# A nanobody against a DUF5615 domain-containing protein

The target is a DUF5615 domain-containing protein: MRLLVDEALASDELMARLRTAGHHVETTEKGVLDAAVWRYAQETELTVLTGNAGDFMAEAQRTPDHHGLLVVYGERDPVKRMRAADIAGAVEHVREVCGEVLRGARLALNEWRHPPDA

The starting nanobody, numbered sequentially along its chain, is: EVQLAESGGGLVEPGGSLRLSCAASGRTSSIYTMGWGRQAPGKQRELVATINSGGEPDYVDSVKGRFTISRDNAKNTVYLQMNSLKPEDTAVYYCNAILLSPGVVLGSSWGQGTQVTVSS

Predicted starting complex, target first:
Amino acid sequence: MRLLVDEALASDELMARLRTAGHHVETTEKGVLDAAVWRYAQETELTVLTGNAGDFMAEAQRTPDHHGLLVVYGERDPVKRMRAADIAGAVEHVREVCGEVLRGARLALNEWRHPPDA
Amino acid sequence: EVQLAESGGGLVEPGGSLRLSCAASGRTSSIYTMGWGRQAPGKQRELVATINSGGEPDYVDSVKGRFTISRDNAKNTVYLQMNSLKPEDTAVYYCNAILLSPGVVLGSSWGQGTQVTVSS
Repeated sequence: MRLLVDEALASDELMARLRTAGHHVETTEKGVLDAAVWRYAQETELTVLTGNAGDFMAEAQRTPDHHGLLVVYGERDPVKRMRAADIAGAVEHVREVCGEVLRGARLALNEWRHPPDA
Repeated sequence: EVQLAESGGGLVEPGGSLRLSCAASGRTSSIYTMGWGRQAPGKQRELVATINSGGEPDYVDSVKGRFTISRDNAKNTVYLQMNSLKPEDTAVYYCNAILLSPGVVLGSSWGQGTQVTVSS
């Protein structure tokens, strides 16, 4: 998939896992406004991957044919907390089910955890 | 590094017009998008108009039809024509550049701001 990973979520481990899986992966510096990130993503056909849905959810509502929004929500229970491997696995699950291109999709990756590898 | 210099702010009556200018200097080859943000007292800064290198503008709903952004790529300068100004347009207006560095990392730069006041 073609992904734009929000700065707060973009750990070295997550970026490496996504790139090893064959995704095209871009990121942002701290302080870039979400509206600017969103416009760039739509112009360059990137799916936004974020840990902070806030303003991106509003942008997605105004852009019904957007290129996808993937959200990782925070979890109080450490067992449910998504780590880099969990996020990368959920992205793979989305690719397997939905394909390489998300049109208008807003998905909570917490609900897309890849089943444990048998 | 990119430096941005704004000009054109001022005091104007409702229904009036102002034209803002922003000149970019420094590493201007890294600029992907230029635009204008504004920050009213007690509010967060918001982008109001942006323009890409191909000259395609984008606006927030509150300014559509009243504001026009344009770009002179030869001068690395962006303009904001503000017509039919309303008191709610009162804010400090900041020039913004969205920067794309090697490794596809998106960054931004902001100017110092110019005051626009719309008062009856």

All structures and outcomes here come from computation, and none has been measured in an experiment.

## The helix around target Y40 and the strand around target T27

Round 1 makes three replacements in the binder, Y32->I in CDR1 and N52->K and D58->V in CDR2, and is predicted to weaken binding greatly. In the starting design, binder Y32 lies against target Y40, both Y32 and N52 hydrogen bond to target E43, and binder D58 rests on target R39. The variant cannot be placed reliably, so its contacts are unknown. Isoleucine has no hydroxyl to offer E43, which may be part of the cost. The starting design remains the template, meaning the best design so far, on which each round builds.

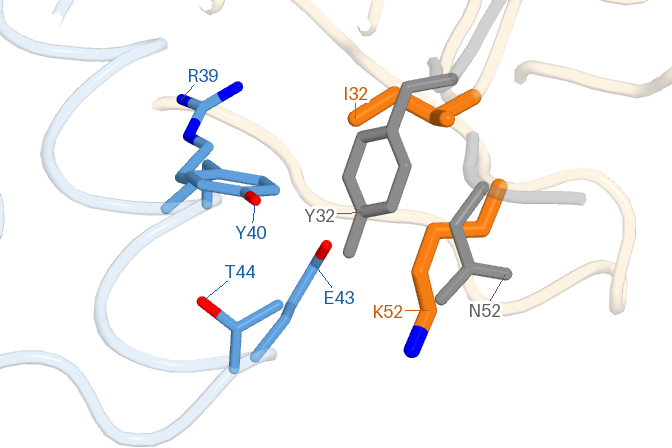
Binder Y32->I and N52->K near target R39, Y40, E43 and T44, with old side chains in gray, new ones in orange and target residues in blue. In every panel, a dashed line is a polar contact in that particular model; the text goes by what most predictions agree on, which may be fewer bonds.

Round 2 tries I98->V, V104->I and G107->L in CDR3, and predicted binding is about unchanged. The shorter V98 only grazes target A36, which I98 sits firmly against. Binder I104 still touches target E26 but loses the backbone hydrogen bond to target T27. In return, binder L107 settles onto target E29 and binder S108 onto target V32. Gains and losses may simply cancel, and the template is kept.

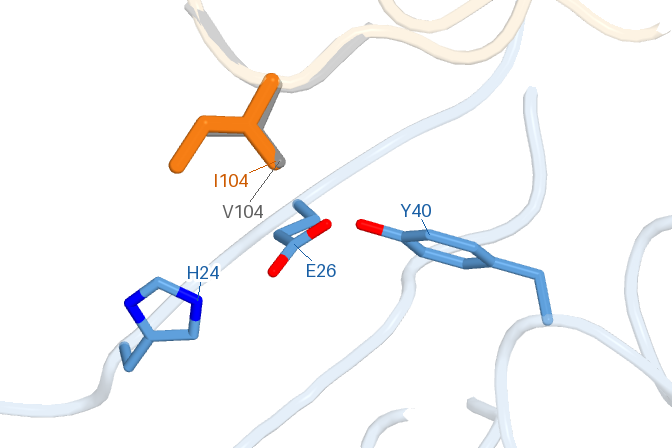
Binder V104->I beside target H24, E26 and Y40.

With I51->Q in CDR2 and V105->T in CDR3, round 3 is predicted to bind worse. In the template, I51 only brushes target R39, while V105 lies against target T27 and E29. The variant has no dependable bound arrangement. Both replacements make a nonpolar side chain polar, and since position 51 usually points into a nanobody's core, glutamine might unsettle CDR2 from within. Neither is kept.

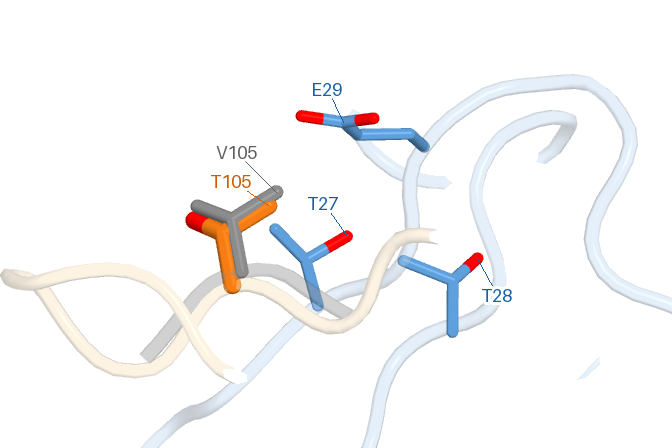
Binder V105->T with target T27, T28 and E29.

Round 4 combines V105->R, G107->S and S108->E in CDR3 and is strongly disfavored by the calculation. These positions follow a target loop: V105 touches target E29, and G107 and S108 skim target E29 and V32. The model cannot settle on a position for the variant. A new glutamate near target E29 could be repelled, but the three effects cannot be separated, and the template stands.

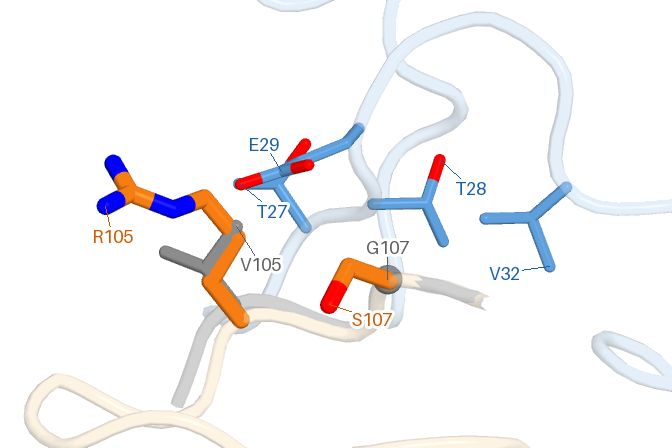
Binder V105->R and G107->S alongside target T27, T28, E29 and V32.

Round 5 brings Y32->A, N52->K and I98->L, one in each CDR, and the result is a large predicted loss. All three original residues face the target helix, with Y32 on its Y40 and E43, N52 on its E43 and I98 on its A36. No trustworthy complex emerges, and the replacements are dropped. As in round 1, both hydrogen-bond partners of target E43 change together, which suggests that this polar pairing helps to position the binder.

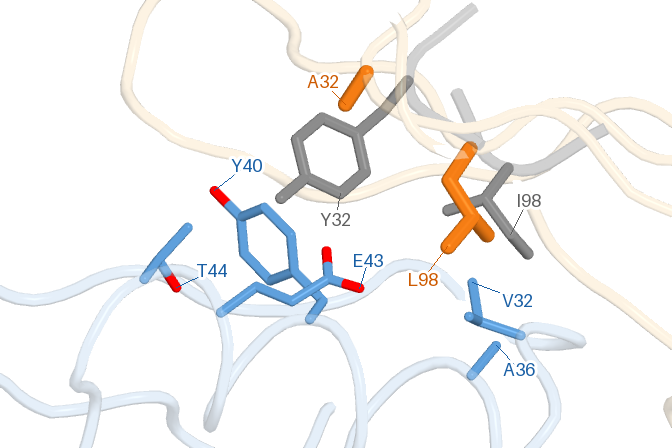
Binder I98->L and Y32->A facing target V32, A36, Y40, E43 and T44.

In round 6, N52->A in CDR2 and S108->R in CDR3 make the design far less likely to bind, by the model. Alanine lacks the amide that N52 presents to target E43. Arginine puts a long, charged chain where S108 lightly meets target E29, G31 and V32. Either could be responsible, and the variant's placement is too uncertain to say which. The template is unchanged.

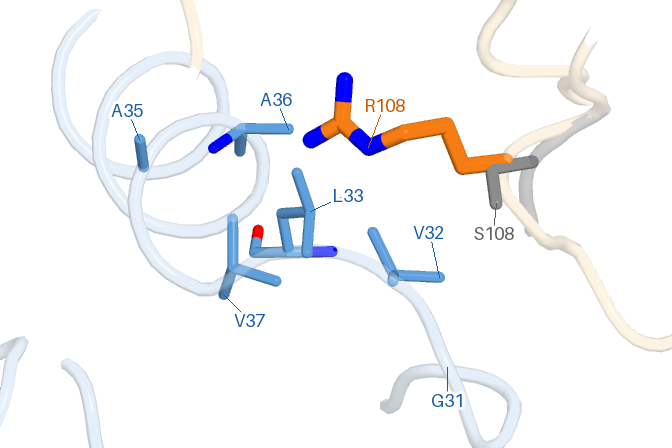
Binder S108->R, with the variant overlaid on the template's pose, near target G31, V32, L33 and A36.

## CDR3 and the surface around target A36

Round 7 makes I51->V and D58->S in CDR2 with I98->E in CDR3, and is predicted to bind much worse. In the template, D58 leans on target R39, I51 only just reaches it, and I98 covers target A36. No reliable new contacts can be read. Burying a carboxylate against alanine's methyl group is probably costly, and serine also removes a negative charge beside target R39. The set is discarded.

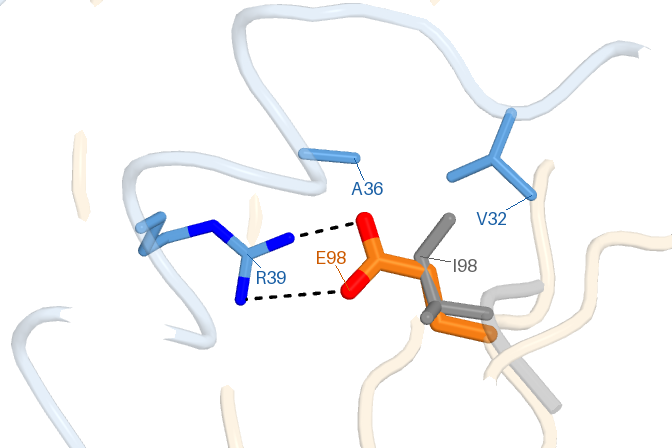
Binder I98->E near target V32, A36 and R39.

Round 8 pairs I98->H with L100->V in CDR3, and the calculation strongly disfavors it. Binder I98 and L100 cover target A36 and Y40, one helical turn apart. The variant finds no convincing fit. A polar ring at 98 and a shorter chain at 100 may together spoil this hydrophobic patch, though neither is tested alone. The starting design is still the template.

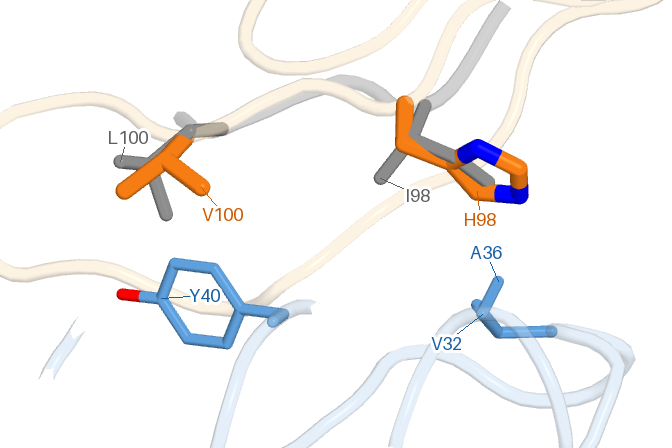
Binder I98->H and L100->V opposite target V32, A36 and Y40.

## The target's glutamates and its loop from E29 to L33

Round 9 introduces E56->R in CDR2 with I98->L and V104->R in CDR3, and is predicted to strengthen binding. Binder E56 sits close to the like charge of target E43. Arginine removes that pairing and keeps the backbone hydrogen bond to target R39. Binder R104 retains valine's contact with target E26 and its backbone bond to target T27, and adds a salt bridge to E26. L98 only skims target V32, A36 and Y40, so better charge matching is the likelier explanation. All three replacements enter the template.

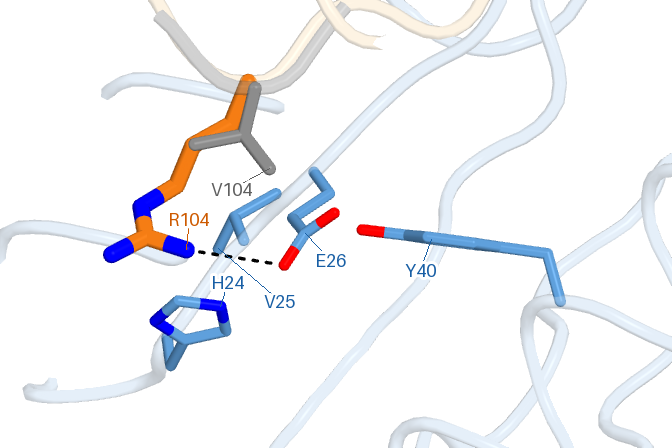
Binder V104->R beside target H24, V25, E26 and Y40.

Round 10 changes CDR3 with G103->S, V105->R and S108->M, for a predicted gain. Position 103 has no lasting contact before or after. Binder R105 stays on target T28 and E29 but gives up valine's contact with T27. M108 extends serine's contact with target V32 to target L33 as well. A flexible, nonpolar methionine plausibly suits these two hydrophobic residues, and arginine may suit the acidic surroundings, although it forms no salt bridge. This design becomes the template.

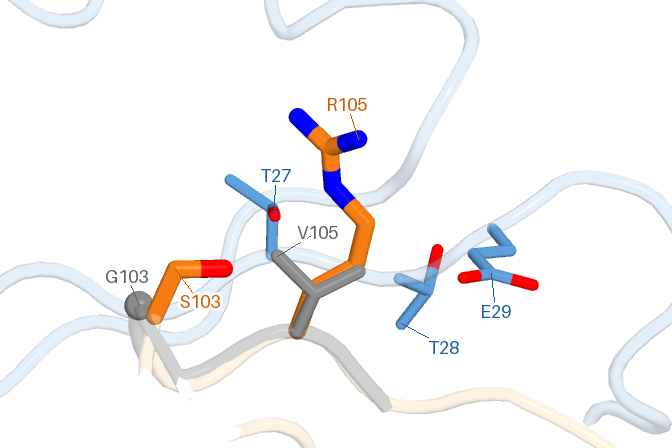
Binder V105->R and G103->S with target T27, T28 and E29.

Round 11, with S30->N in CDR1 and L100->V and G107->S in CDR3, is favored by the calculation. Neither residue at binder position 30 holds a target contact, and V100 stays against target Y40 as leucine does. S107 now rests on target E29, which glycine hardly reaches, and binder M108 gains target A36. A closer fit along the loop may explain the gain, and all three are carried forward. The template now holds two of the replacements from round 4, which points to S108->E as the trouble there, although the surrounding sequence differs.

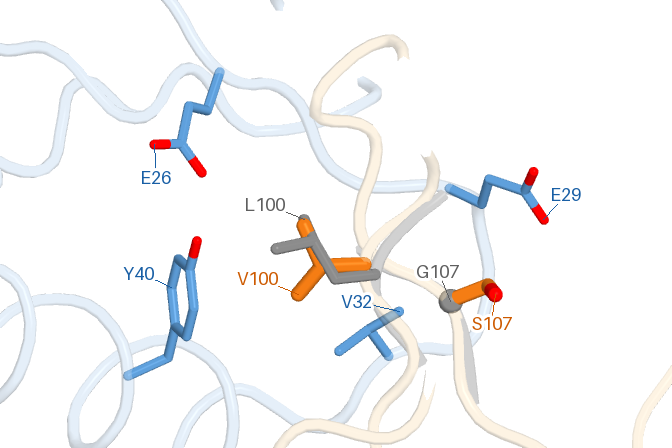
Binder G107->S and L100->V near target E26, E29, V32 and Y40.

## The helix face and its CDR2 edge

Round 12 places two aromatic rings in CDR3, L98->F and M108->F, and is predicted to weaken binding sharply. Binder L98 by now lies against target Y40, and F98 adds target V32 and A36. F108 keeps methionine's contacts with target V32, L33 and A36. Elsewhere, however, binder framework residue L47 loses target A35 and A36, and binder D58 loses target R39. The rings may prop the nanobody away from the helix, so that extra local contact comes at the expense of the wider fit. Neither is adopted.

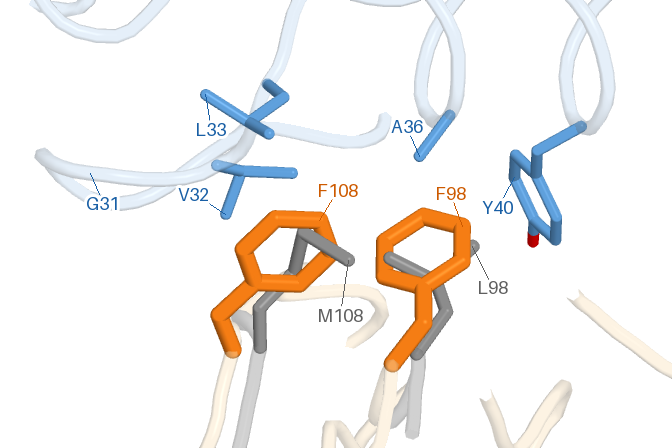
Binder M108->F and L98->F among target G31, V32, L33, A36 and Y40.

Round 13 tries N52->Y in CDR2 with R104->N and R105->N in CDR3, and the design is less likely to bind, by the model. Binder Y52 touches target E43 without asparagine's hydrogen bond, and binder Y32 loses its bond to E43 too. N104 keeps target E26 and T27 but lacks arginine's contact with target H24, while binder M108 leaves target L33. New hydrogen bonds from N105 to target T27 and E29, and a salt bridge from binder R56 to target E43, apparently do not compensate. Removing two positive charges near the target's glutamates may also matter. The template stays.

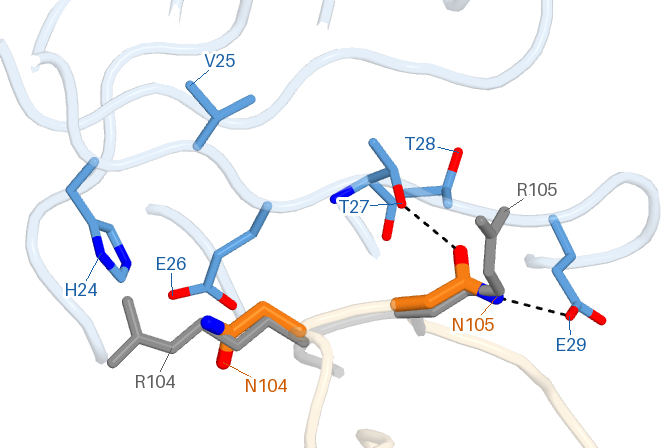
Binder R104->N and R105->N along target residues H24 to E29.

With T33->S in CDR1 and P57->L in CDR2, round 14 is predicted to bind better. Neither binder position makes a persistent target contact before or after, and the only new contact is binder R56 lying against target E43. Replacing the neighbouring proline might let the backbone adjust, but the contacts do not really explain the gain. Both replacements join the template.

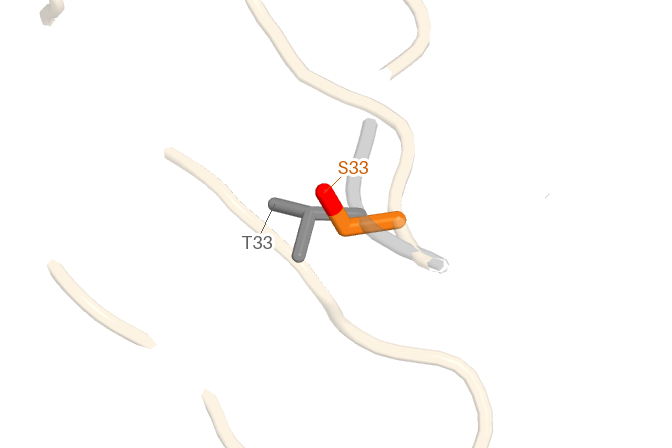
Binder T33->S, with no target residue near enough to be drawn.

## The backbone pairing at target T27 and E29

Round 15 makes L106->D and M108->W in CDR3, at a large predicted loss. Binder L106 nestles among target L4, T28 and Y40 while its backbone hydrogen bonds to target T27 and E29, and M108 covers target V32, L33 and A36. The variant has no well-defined placement. Aspartate would bring charge into a largely nonpolar site, and tryptophan may be too bulky for methionine's space. Both are set aside.

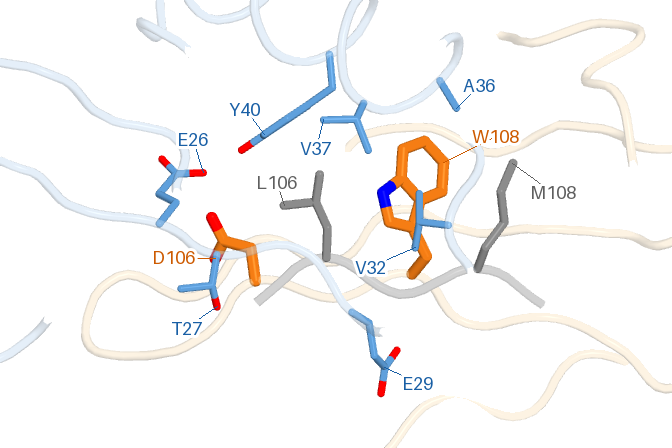
Binder L106->D and M108->W with target T27, E29, V32, A36, V37 and Y40.

Round 16 combines Y32->V in CDR1 with L106->F and S107->G in CDR3, and is heavily disfavored by the calculation. Valine removes the ring that meets target Y40 and T44 and the hydroxyl that bonds to target E43. Phenylalanine may crowd leucine's site, and glycine removes the side chain beside target E29. With no credible complex to inspect, these remain possibilities, and the template is retained.

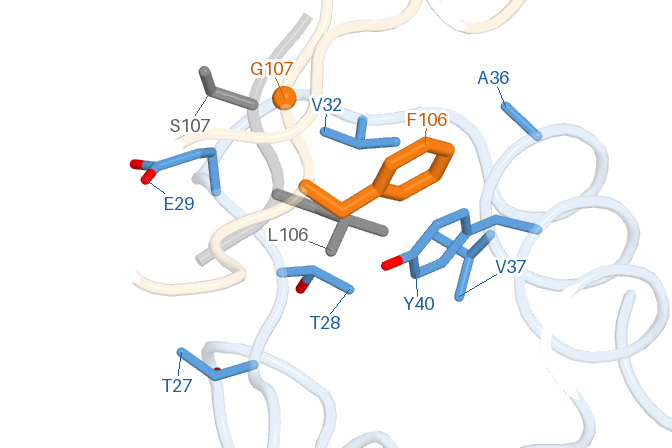
Binder L106->F and S107->G near target T27, T28, E29, V37 and Y40.

## The interface as a whole

The best design is the template from round 14, which is predicted to bind far better than the start. It carries S30->N, T33->S, E56->R, P57->L, I98->L, L100->V, G103->S, V104->R, V105->R, G107->S and S108->M.

Its sequence is: EVQLAESGGGLVEPGGSLRLSCAASGRTSNIYSMGWGRQAPGKQRELVATINSGGRLDYVDSVKGRFTISRDNAKNTVYLQMNSLKPEDTAVYYCNALLVSPSRRLSMSWGQGTQVTVSS

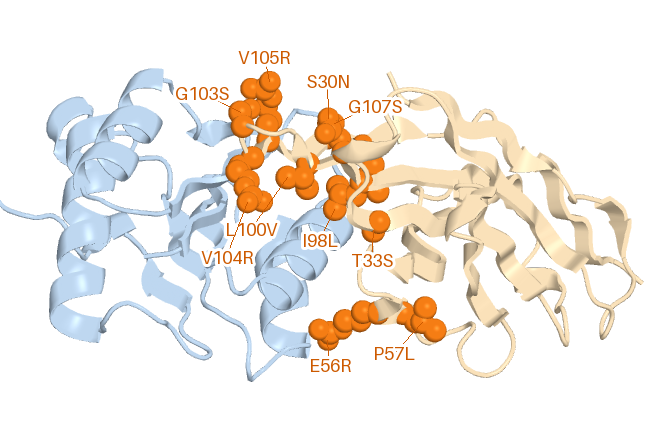
The whole final complex, with the target in pale blue, the binder in pale orange and side chains that differ from the start as orange spheres.

The predictions favor a binder that holds both the target's strand and its neighbouring helix. Along the strand and the loop that follows, binder positions 104 and 106 pair backbone to backbone with target T27 and E29, and leucine at 106 tucks against target L4, T28 and Y40. Moderately sized nonpolar side chains at binder 98, 100 and 108 cover target Y40, A36, V32 and L33, supported by framework L47 and W110.

On the helix's polar side, the predictions favor tyrosine at binder 32 and asparagine at 52 as hydrogen-bond partners for target E43, and aspartate at 58, which forms a salt bridge with target R39 in the best design. Arginines at binder 56, 104 and 105 lie against target E43, E26 and E29 respectively. None ends up in a salt bridge, so any benefit may come from general charge matching. A small serine fits at binder 107.

The calculation disfavors designs that replace binder Y32, N52, D58 or L106, put acidic residues at 98, 106 or 108, or put aromatic rings at those same three positions. Because every round changes several residues, these preferences are inferred from combinations. Together they favor a compact, aliphatic centre, intact hydrogen bonds to target E43 and positive charge near the target's glutamates.